# Editing a nanobody against orotate phosphoribosyltransferase

The target is orotate phosphoribosyltransferase from a Crocinitomicaceae bacterium.

Target sequence: MLKINSDKVHAKVNLKKVHEFLDDLNNYKYLFPKNKISNWESTTSSCSLKIQQLYTIDLIKISSTPNSIILKSGDKTSFKFDMQIDLENTDSDLTTAQISCQVDLNPALKMMVSKPLNELFNYMANRIEKAILSDELD

Starting nanobody, numbered sequentially along the chain: QVQLVESGGGLVQAGGSLRLSCAASGIIVSRVRMAWYRQDPGKQRALVARIYAHSYTEYDDSVKGRFTISRDNAKNTVHLQMNSLKPEDTAVYYCNAYRASEKRDYWGQGTQVTVSS

Structure prediction before any mutation:
């Protein structure tokens, strides 16, 4: 079992607005490294993409509370995982966010993917404020 | 050519309402950051309200709860609904669009809002 947590990031956006942004999986397109993804498809409750033209990833929103969004891998993903985004109100206009993931992998794969996945989740967490406060859509 | 044309300003009594409109051409309001600024004589323009490309909004503290920025994407227009107006809201109001790909701001001509007691 590989467990990955992103760094805790602090977004200068109130918690309700951060949650509203993350509760719509159409918005997750803006959290991924744009030059490393392709074949994006999404709805409010699901998304799929191809990372570095190799891995197909499905995300399905399972449940949502004001402080948490719980997701899991879909049928198209080559390995099963659970993912969670936790939100904490630090101040009226400051939200702390952290992305967590659990993946069941054999030890060899665990060693190979642990660092890249941690880097991806840190990238995504750090994108939250920038995506919400975006000046222009691509 | 980007063009922003404000309308809807005028004279109103305190406690009243106005709706400012900014019709845009040459830029798509739903894809860029839009804002309303105000200018008092002899001062720099000050932010009143902003709407980001993903529709997150920010307001100056003095107008929170009274003013609302919104977009009408079908008409390529941005609005500022100004409720519970006060004499201190008297100013020239400017529409602003920011095109990040050019690192350039575009401005309208301004519309006068005057609130009498």
């Amino acid at each position: 079992m590989l467990k990955i947590n992103s760094d805790k990031v602090h977004a200068k956006v109130n918690l309700k607005k951060v949650h509203e942004f993350l509760d719509d999986l159409n918005n997750y397109k803006y959290l991924f490294p744009k030059n490393k993804i392709s074949n994006w498809e999404s709805t409010t409750s699901s998304c799929s993409l191809k990372i570095q033209q190799l891995y197909t990833i499905d995300l399905i929103k399972i449940s949502s509370t004001p402080n948490s969004i719980i997701l899991k891998s879909g049928d198209k993903t080559s390995f099963k995982f659970d993912m969670q985004i936790d939100l904490e109100n630090t101040d009226s206009d400051l939200t702390t966010a952290q992305i967590s993931c659990q993946v069941d992998l054999n030890p060899a794969l665990k060693m190979m993917v642990s660092k890249p996945l941690n880097e991806l989740f840190n990238y995504m967490a750090n994108r939250i404020e920038k995506a919400i406060l975006s000046d222009e859509l691509d | 050519q980007v063009q922003l044309v404000e309308s809807g300003g005028g004279l109103v009594q305190a406690g009243g309402s106005l709706r400012l409109s900014c019709a845009a051409s040459g830029i798509i309001v739903s894809r860029v950051r839009m804002a309303w600024y105000r200018q008092d004589p002899g001062k720099q323009r000050a932010l009143v309200a902003r709407i980001y490309a993903h529709s997150y909004t920010e307001y100056d503290d003095s107008v929170k709860g009274r003013f609302t920025i919104s977009r009408d994407n079908a008409k390529n227009t941005v609005h500022l609904q100004m409720n519970s107006l006060k004499p201190e809201d008297t100013a020239v109001y400017y529409c602003n669009a920011y095109r990040a790909s050019e690192k350039r701001d575009y401005w309208g001509q301004g519309t006068q809002v005057t609130v009498s007691s």

All structures and binding outcomes here are computational predictions, and none has been measured.

## Step 1: A53N

Does the A53N variant, edited in the binder's CDR2 loop, represent an improvement in predicted binding?

Result: No, a regression. Asparagine replaces alanine's methyl group with a polar side chain that can donate and accept hydrogen bonds. Neither design can be placed reliably on the target, so contacts cannot explain the difference. The starting nanobody remains the template, the best design so far and the one that receives the next edit.

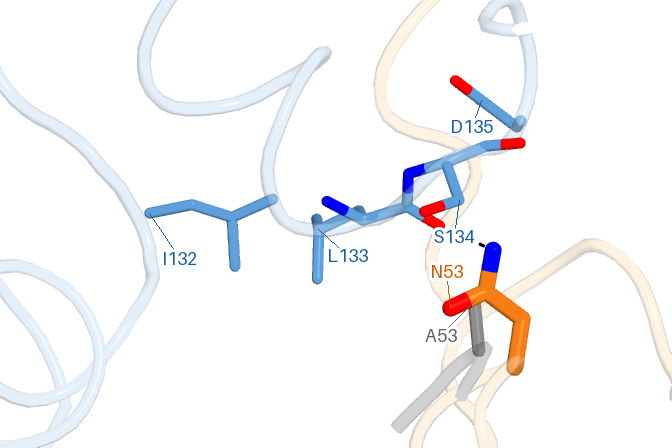
A53N near target I132, L133, S134 and D135, with the old binder laid onto the new pose, the old side chain gray, the new one orange and target residues blue. Here and below, any dashes link polar atoms that lie close in one sampled model; the description keeps to bonds found in a majority of the models.

## Step 2: A53K

Does A53K weaken predicted binding?

Result: Yes, it does. Lysine brings a long, flexible, positively charged side chain to the same CDR2 position. The binder's placement stays uncertain, and the template keeps its alanine.

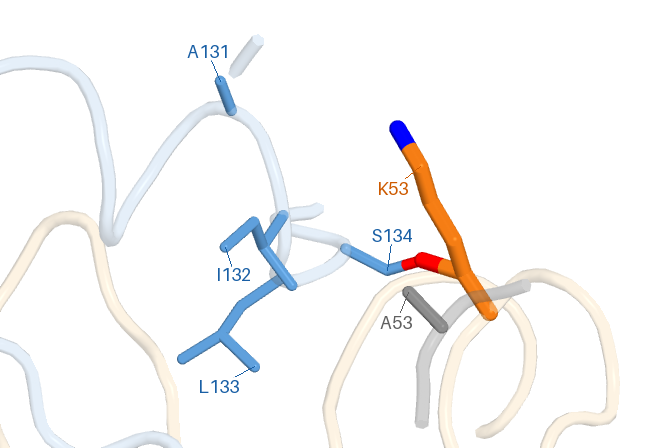
A53K beside target residues A131 to S134, with the old binder overlaid on the new pose.

## Step 3: V32L/R99N

Would V32L/R99N be expected to disrupt binding to the target?

Result: Yes, predicted binding suffers. The pair lengthens a hydrophobic side chain in CDR1 and removes a positive charge from CDR3. Either edit could be responsible, and neither is kept.

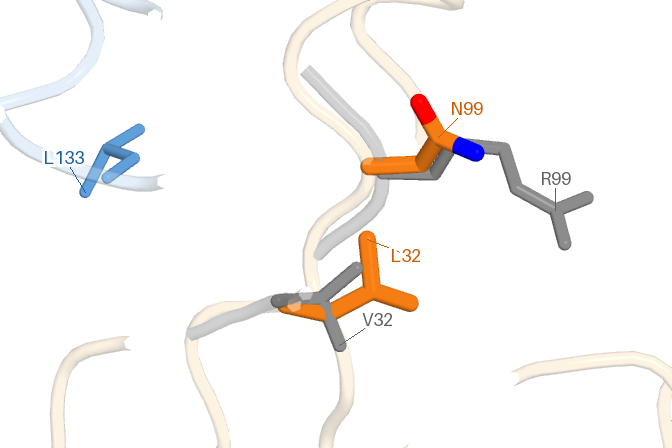
V32L/R99N with target L133, the old binder superimposed on the new pose.

## Step 4: V32S/A100K

Is the V32S/A100K variant predicted to bind the target more strongly?

Result: No, it appears comparable. CDR1 gains a small hydroxyl side chain and CDR3 a positive charge, with no clear binding arrangement emerging. The edits might each be neutral or might cancel out. The template stays as it is.

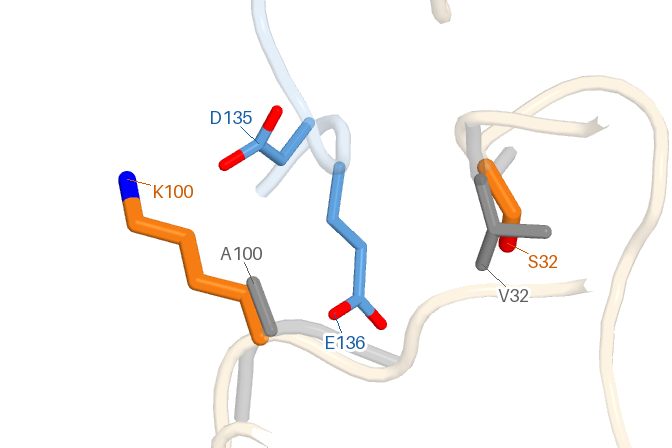
V32S/A100K with target D135 and E136.

## Step 5: A100M/S101K

Does A100M/S101K undermine the template's predicted binding?

Result: Yes, it undermines it. Two small CDR3 residues become long and flexible, one hydrophobic and one charged. With no dependable model of the complex, the cause is unclear. Both edits are dropped.

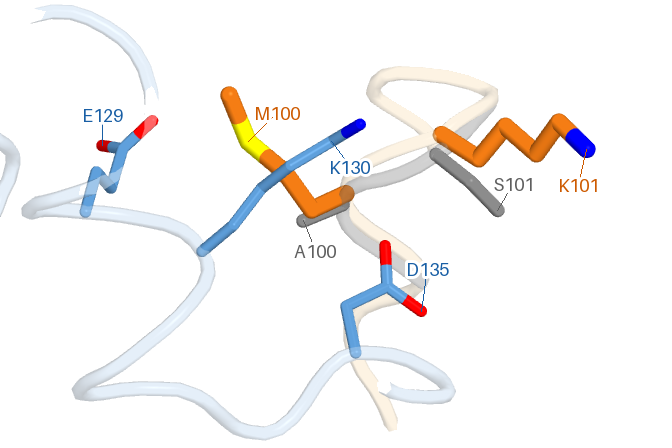
A100M/S101K with target E129, K130 and D135, the old binder aligned to the new pose.

## Step 6: V32G

Does V32G improve modelled binding to the target?

Result: No, it is a regression. Glycine removes valine's branched side chain and gives the CDR1 backbone more freedom. A looser loop can cost more to order on binding, though no contacts are available to support that inference. Valine stays.

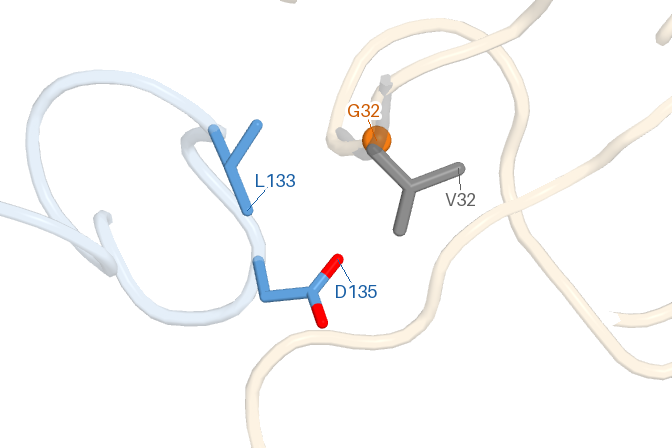
V32G with target L133 and D135, the old binder laid over the new pose.

## Step 7: V32N/A53N

Does V32N/A53N weaken binding in the prediction?

Result: Yes, it does. CDR1 and CDR2 each trade a nonpolar side chain for an amide. A53N is already unfavorable alone, so this step says little about V32N. The pair is set aside.

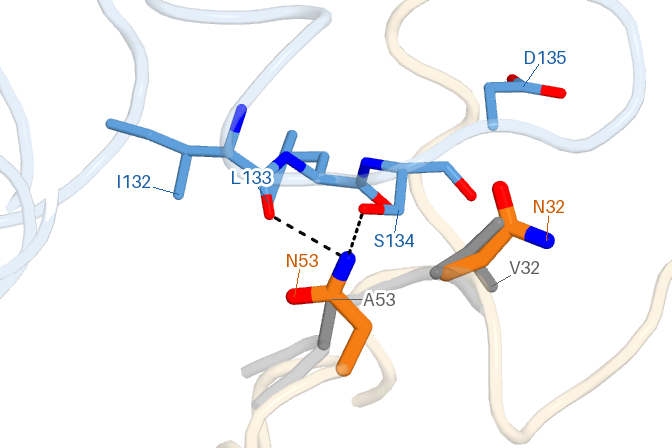
V32N/A53N with target residues I132 to D135, the old binder overlaid on the new pose.

## Step 8: A53L

Would A53L disrupt computed binding?

Result: Yes, binding is predicted to weaken. Leucine adds hydrophobic bulk to CDR2, but like asparagine and lysine it leaves the binder without a well-defined place on the target. It is not carried forward.

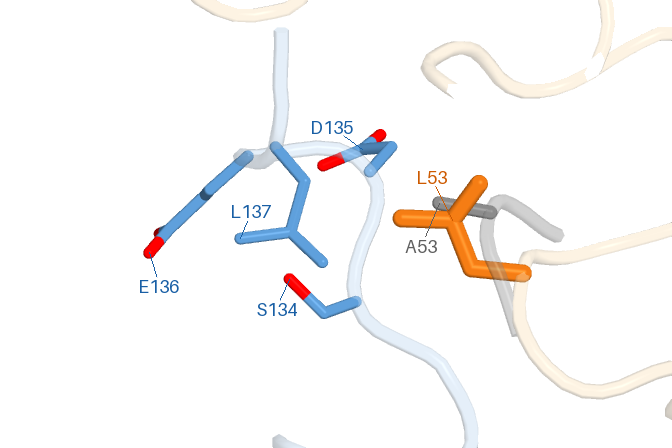
A53L beside target S134, D135, E136 and L137.

## Step 9: A53Y

Is the A53Y variant predicted to bind more strongly?

Result: No, it appears to bind more weakly. Amide, charged, aliphatic and aromatic replacements have now all fared worse than alanine. Binder position 53 may prefer a compact residue, although the uncertain poses cannot confirm this. The template is unchanged.

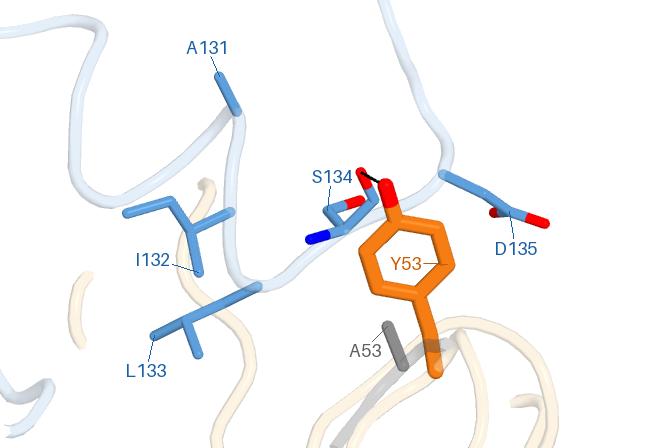
A53Y with target residues A131 to D135, the old binder superimposed on the new pose.

## Step 10: R33Y

Does R33Y undermine the template's modelled hold on the target?

Result: Yes, it does. A neutral aromatic ring replaces a positively charged side chain in CDR1. The charge may matter, but neither model is firm enough to identify a partner for it. Arginine is retained.

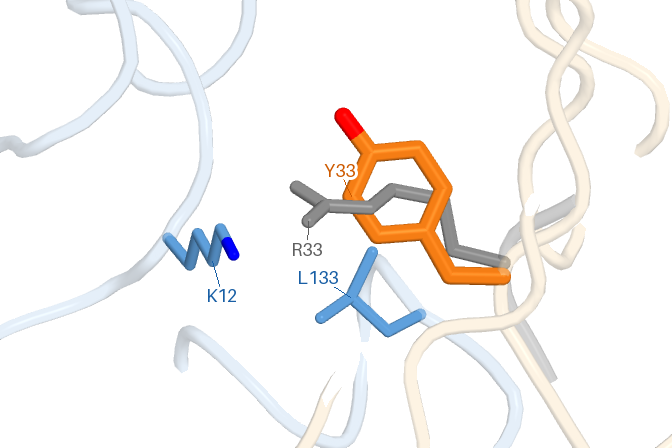
R33Y with target K12 and L133, the old binder aligned to the new pose.

## Step 11: A100F

Does the A100F variant represent an improvement in predicted binding?

Result: No, a regression. Phenylalanine puts a large hydrophobic ring in CDR3. Such a ring generally needs a surface to nestle against, and the modelling does not establish one. The edit is discarded.

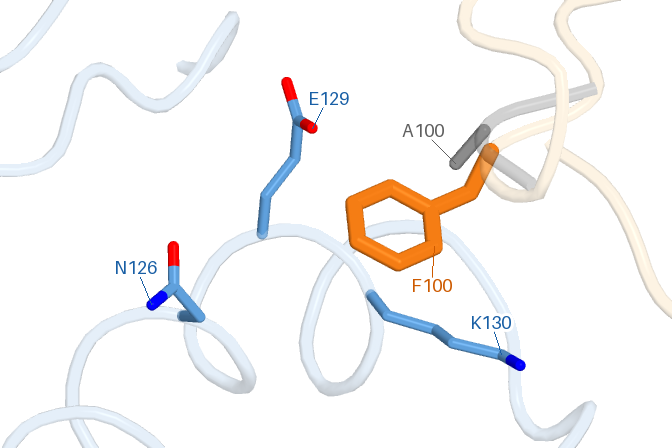
A100F with target N126, E129 and K130, the old binder laid over the new pose.

## Step 12: R99G

Is R99G expected to weaken binding?

Result: Yes, it is. Glycine both removes a charge and loosens the CDR3 backbone, and without a trustworthy pose the reason for the loss stays open. The template is still the starting nanobody.

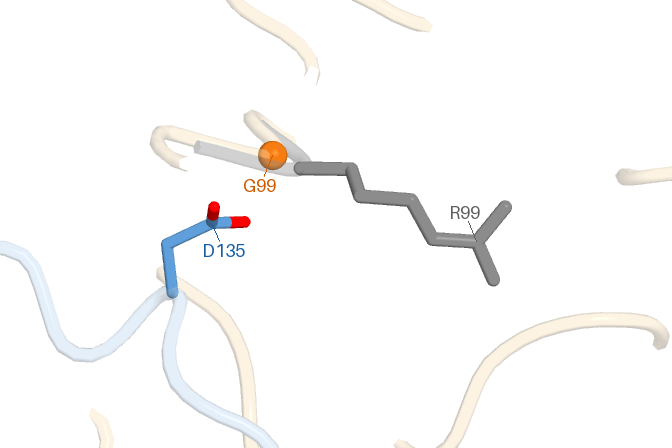
R99G with target D135, the old binder overlaid on the new pose.

## Step 13: Y52F/A53P

Would Y52F/A53P disrupt binding to the target?

Result: No, it is predicted to enhance binding. For the first time the binder takes a well-defined position, at the target's C-terminal end. In CDR2, F52 rests against target L133, a helix residue, while P53 lies along S134, D135, E136 and L137 in the target's tail.

Phenylalanine is tyrosine without the hydroxyl, a reasonable neighbor for leucine. Proline is compact and restricts its own backbone, so it may hold CDR2 in a shape that fits the tail. Because the edits arrive together, neither can take sole credit. Both enter the template.

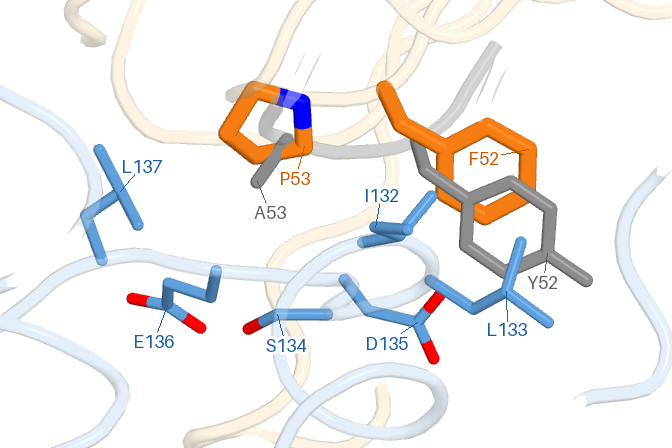
Y52F/A53P with target residues I132 to L137.

## Step 14: P53I

Is the P53I variant predicted to bind the target more strongly?

Result: No, it appears to bind far more weakly. The template's proline touches target S134 through L137, whereas with isoleucine the whole binder's placement becomes uncertain.

Binder F52 is still present, so it cannot secure the pose regardless of its neighbor. Isoleucine offers ample hydrophobic surface, which suggests that proline's value lies in its compact ring or its backbone constraint. Proline stays.

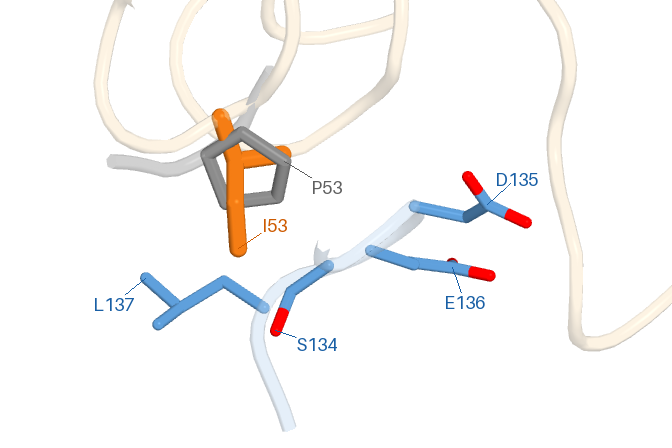
P53I beside target S134, D135, E136 and L137.

## Step 15: R31N

Does R31N undermine what the template already does well against the target?

Result: Yes, predicted binding falls sharply. In the template, CDR1 residue R31 lies against target L137 and D138 and hydrogen bonds to the backbone of both, including a backbone-to-backbone bond with L137. The variant has no reliable pose.

Asparagine could in principle keep a bond made through its backbone. The loss therefore suggests that arginine's reach or charge matters at the acidic end of the target chain. The template keeps R31.

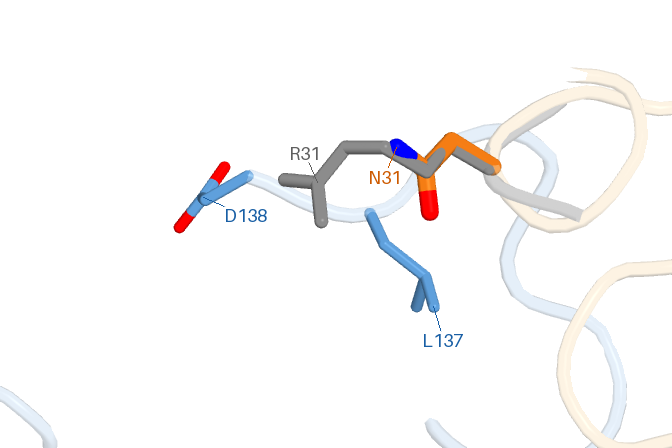
R31N with target L137 and D138, the variant laid onto the earlier design's pose.

## Step 16: T57N/Y98I

Does the T57N/Y98I variant represent an improvement in computed binding?

Result: No, a large regression. In the template, CDR2 residue T57 makes no consistent contact with the target, while CDR3 residue Y98 sits against target D135. After the edits, the binder no longer docks convincingly.

Losing the broad tyrosine ring is the more obvious suspect, but T57N could act indirectly through loop shape, and this step cannot separate them. Neither is kept.

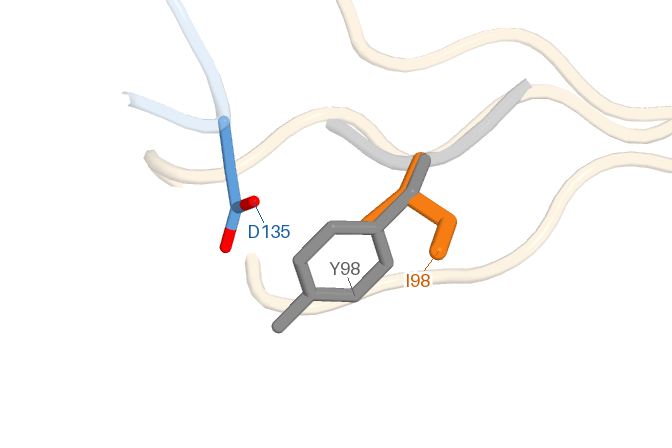
The Y98I edit with target D135.

## Step 17: F52R

Does F52R weaken binding?

Result: No, it is predicted to strengthen it. Binder F52 offers only packing against target L133. Arginine preserves that contact, adds a hydrogen bond to the L133 backbone and forms a salt bridge with target D135.

Its chemistry suits a spot where a hydrophobic residue lies near an acidic one: the hydrocarbon stem can pack while the charged tip makes polar bonds. Elsewhere, binder R31 stops packing against target D138, and binder P53 loses touch with target S134. The gains apparently outweigh these losses, and R52 joins the template.

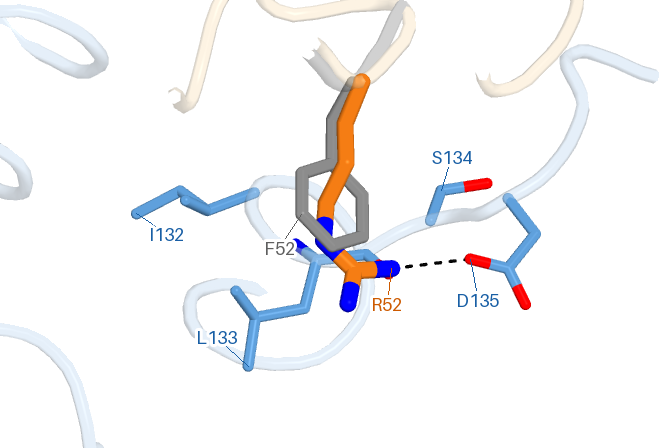
F52R with target I132, L133, S134 and D135.

## Step 18: H54L

Would H54L disrupt binding to the target?

Result: No, it enhances predicted binding. In CDR2, H54 lies against target F21, Y30 and L137. Leucine keeps those neighbors and also reaches target A131.

This patch is largely nonpolar, so leucine probably suits it better than histidine, whose ring nitrogens are costly to bury without hydrogen-bond partners. The edit is carried forward.

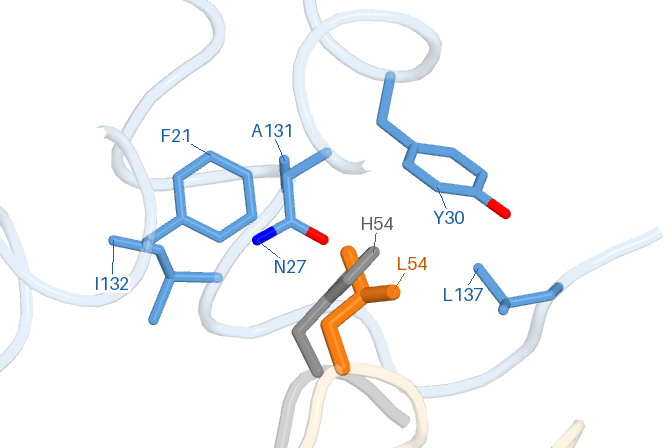
H54L among target F21, N27, Y30, A131, I132 and L137.

## The resulting design

The best design is the starting nanobody with Y52R/A53P/H54L. It is predicted to bind far better than the start, with moderate confidence in the modelled interface.

Final sequence: QVQLVESGGGLVQAGGSLRLSCAASGIIVSRVRMAWYRQDPGKQRALVARIRPLSYTEYDDSVKGRFTISRDNAKNTVHLQMNSLKPEDTAVYYCNAYRASEKRDYWGQGTQVTVSS

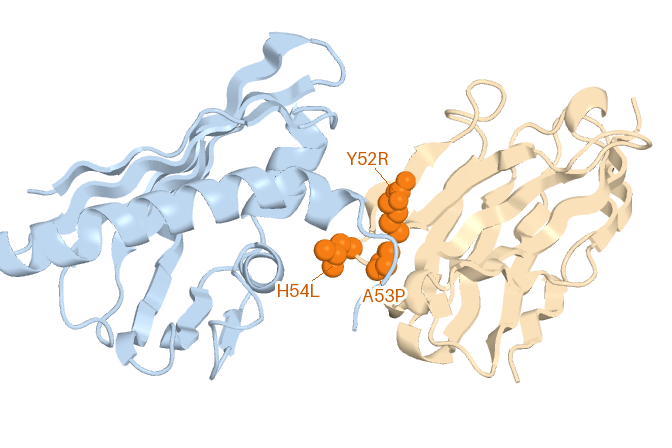
The whole final complex, with the target pale blue, the binder pale orange and the side chains changed by Y52R/A53P/H54L as orange spheres.

## What this target wants from a binder

The predictions favor a binder that grips the target's acidic C-terminal tail and covers the hydrophobic helix surface beside it. In CDR2, that means arginine at 52 to engage target L133 and D135, proline at 53 to fit against target D135 to L137, and nonpolar leucine at 54 for the patch around target F21 and Y30. Binder Y56, never edited, extends the contact to target V13, K17, I132 and L133.

The other loops hold the tail in the model. In CDR1, R31 bonds backbone to backbone with target L137, V32 touches target E136, and R33 makes both a backbone hydrogen bond and a salt bridge with target D135. In CDR3, Y98 rests on target D135, while the small A100 and S101 hydrogen bond to target E136.

The largest predicted losses come from P53I, R31N and the pair T57N/Y98I, so the models favor preserving the proline, the long basic side chain and probably the aromatic ring. They also disfavor glycine at binder positions 32 and 99, tyrosine at 33 and phenylalanine at 100. Those last warnings are less certain, because they come from designs whose placement on the target is unresolved.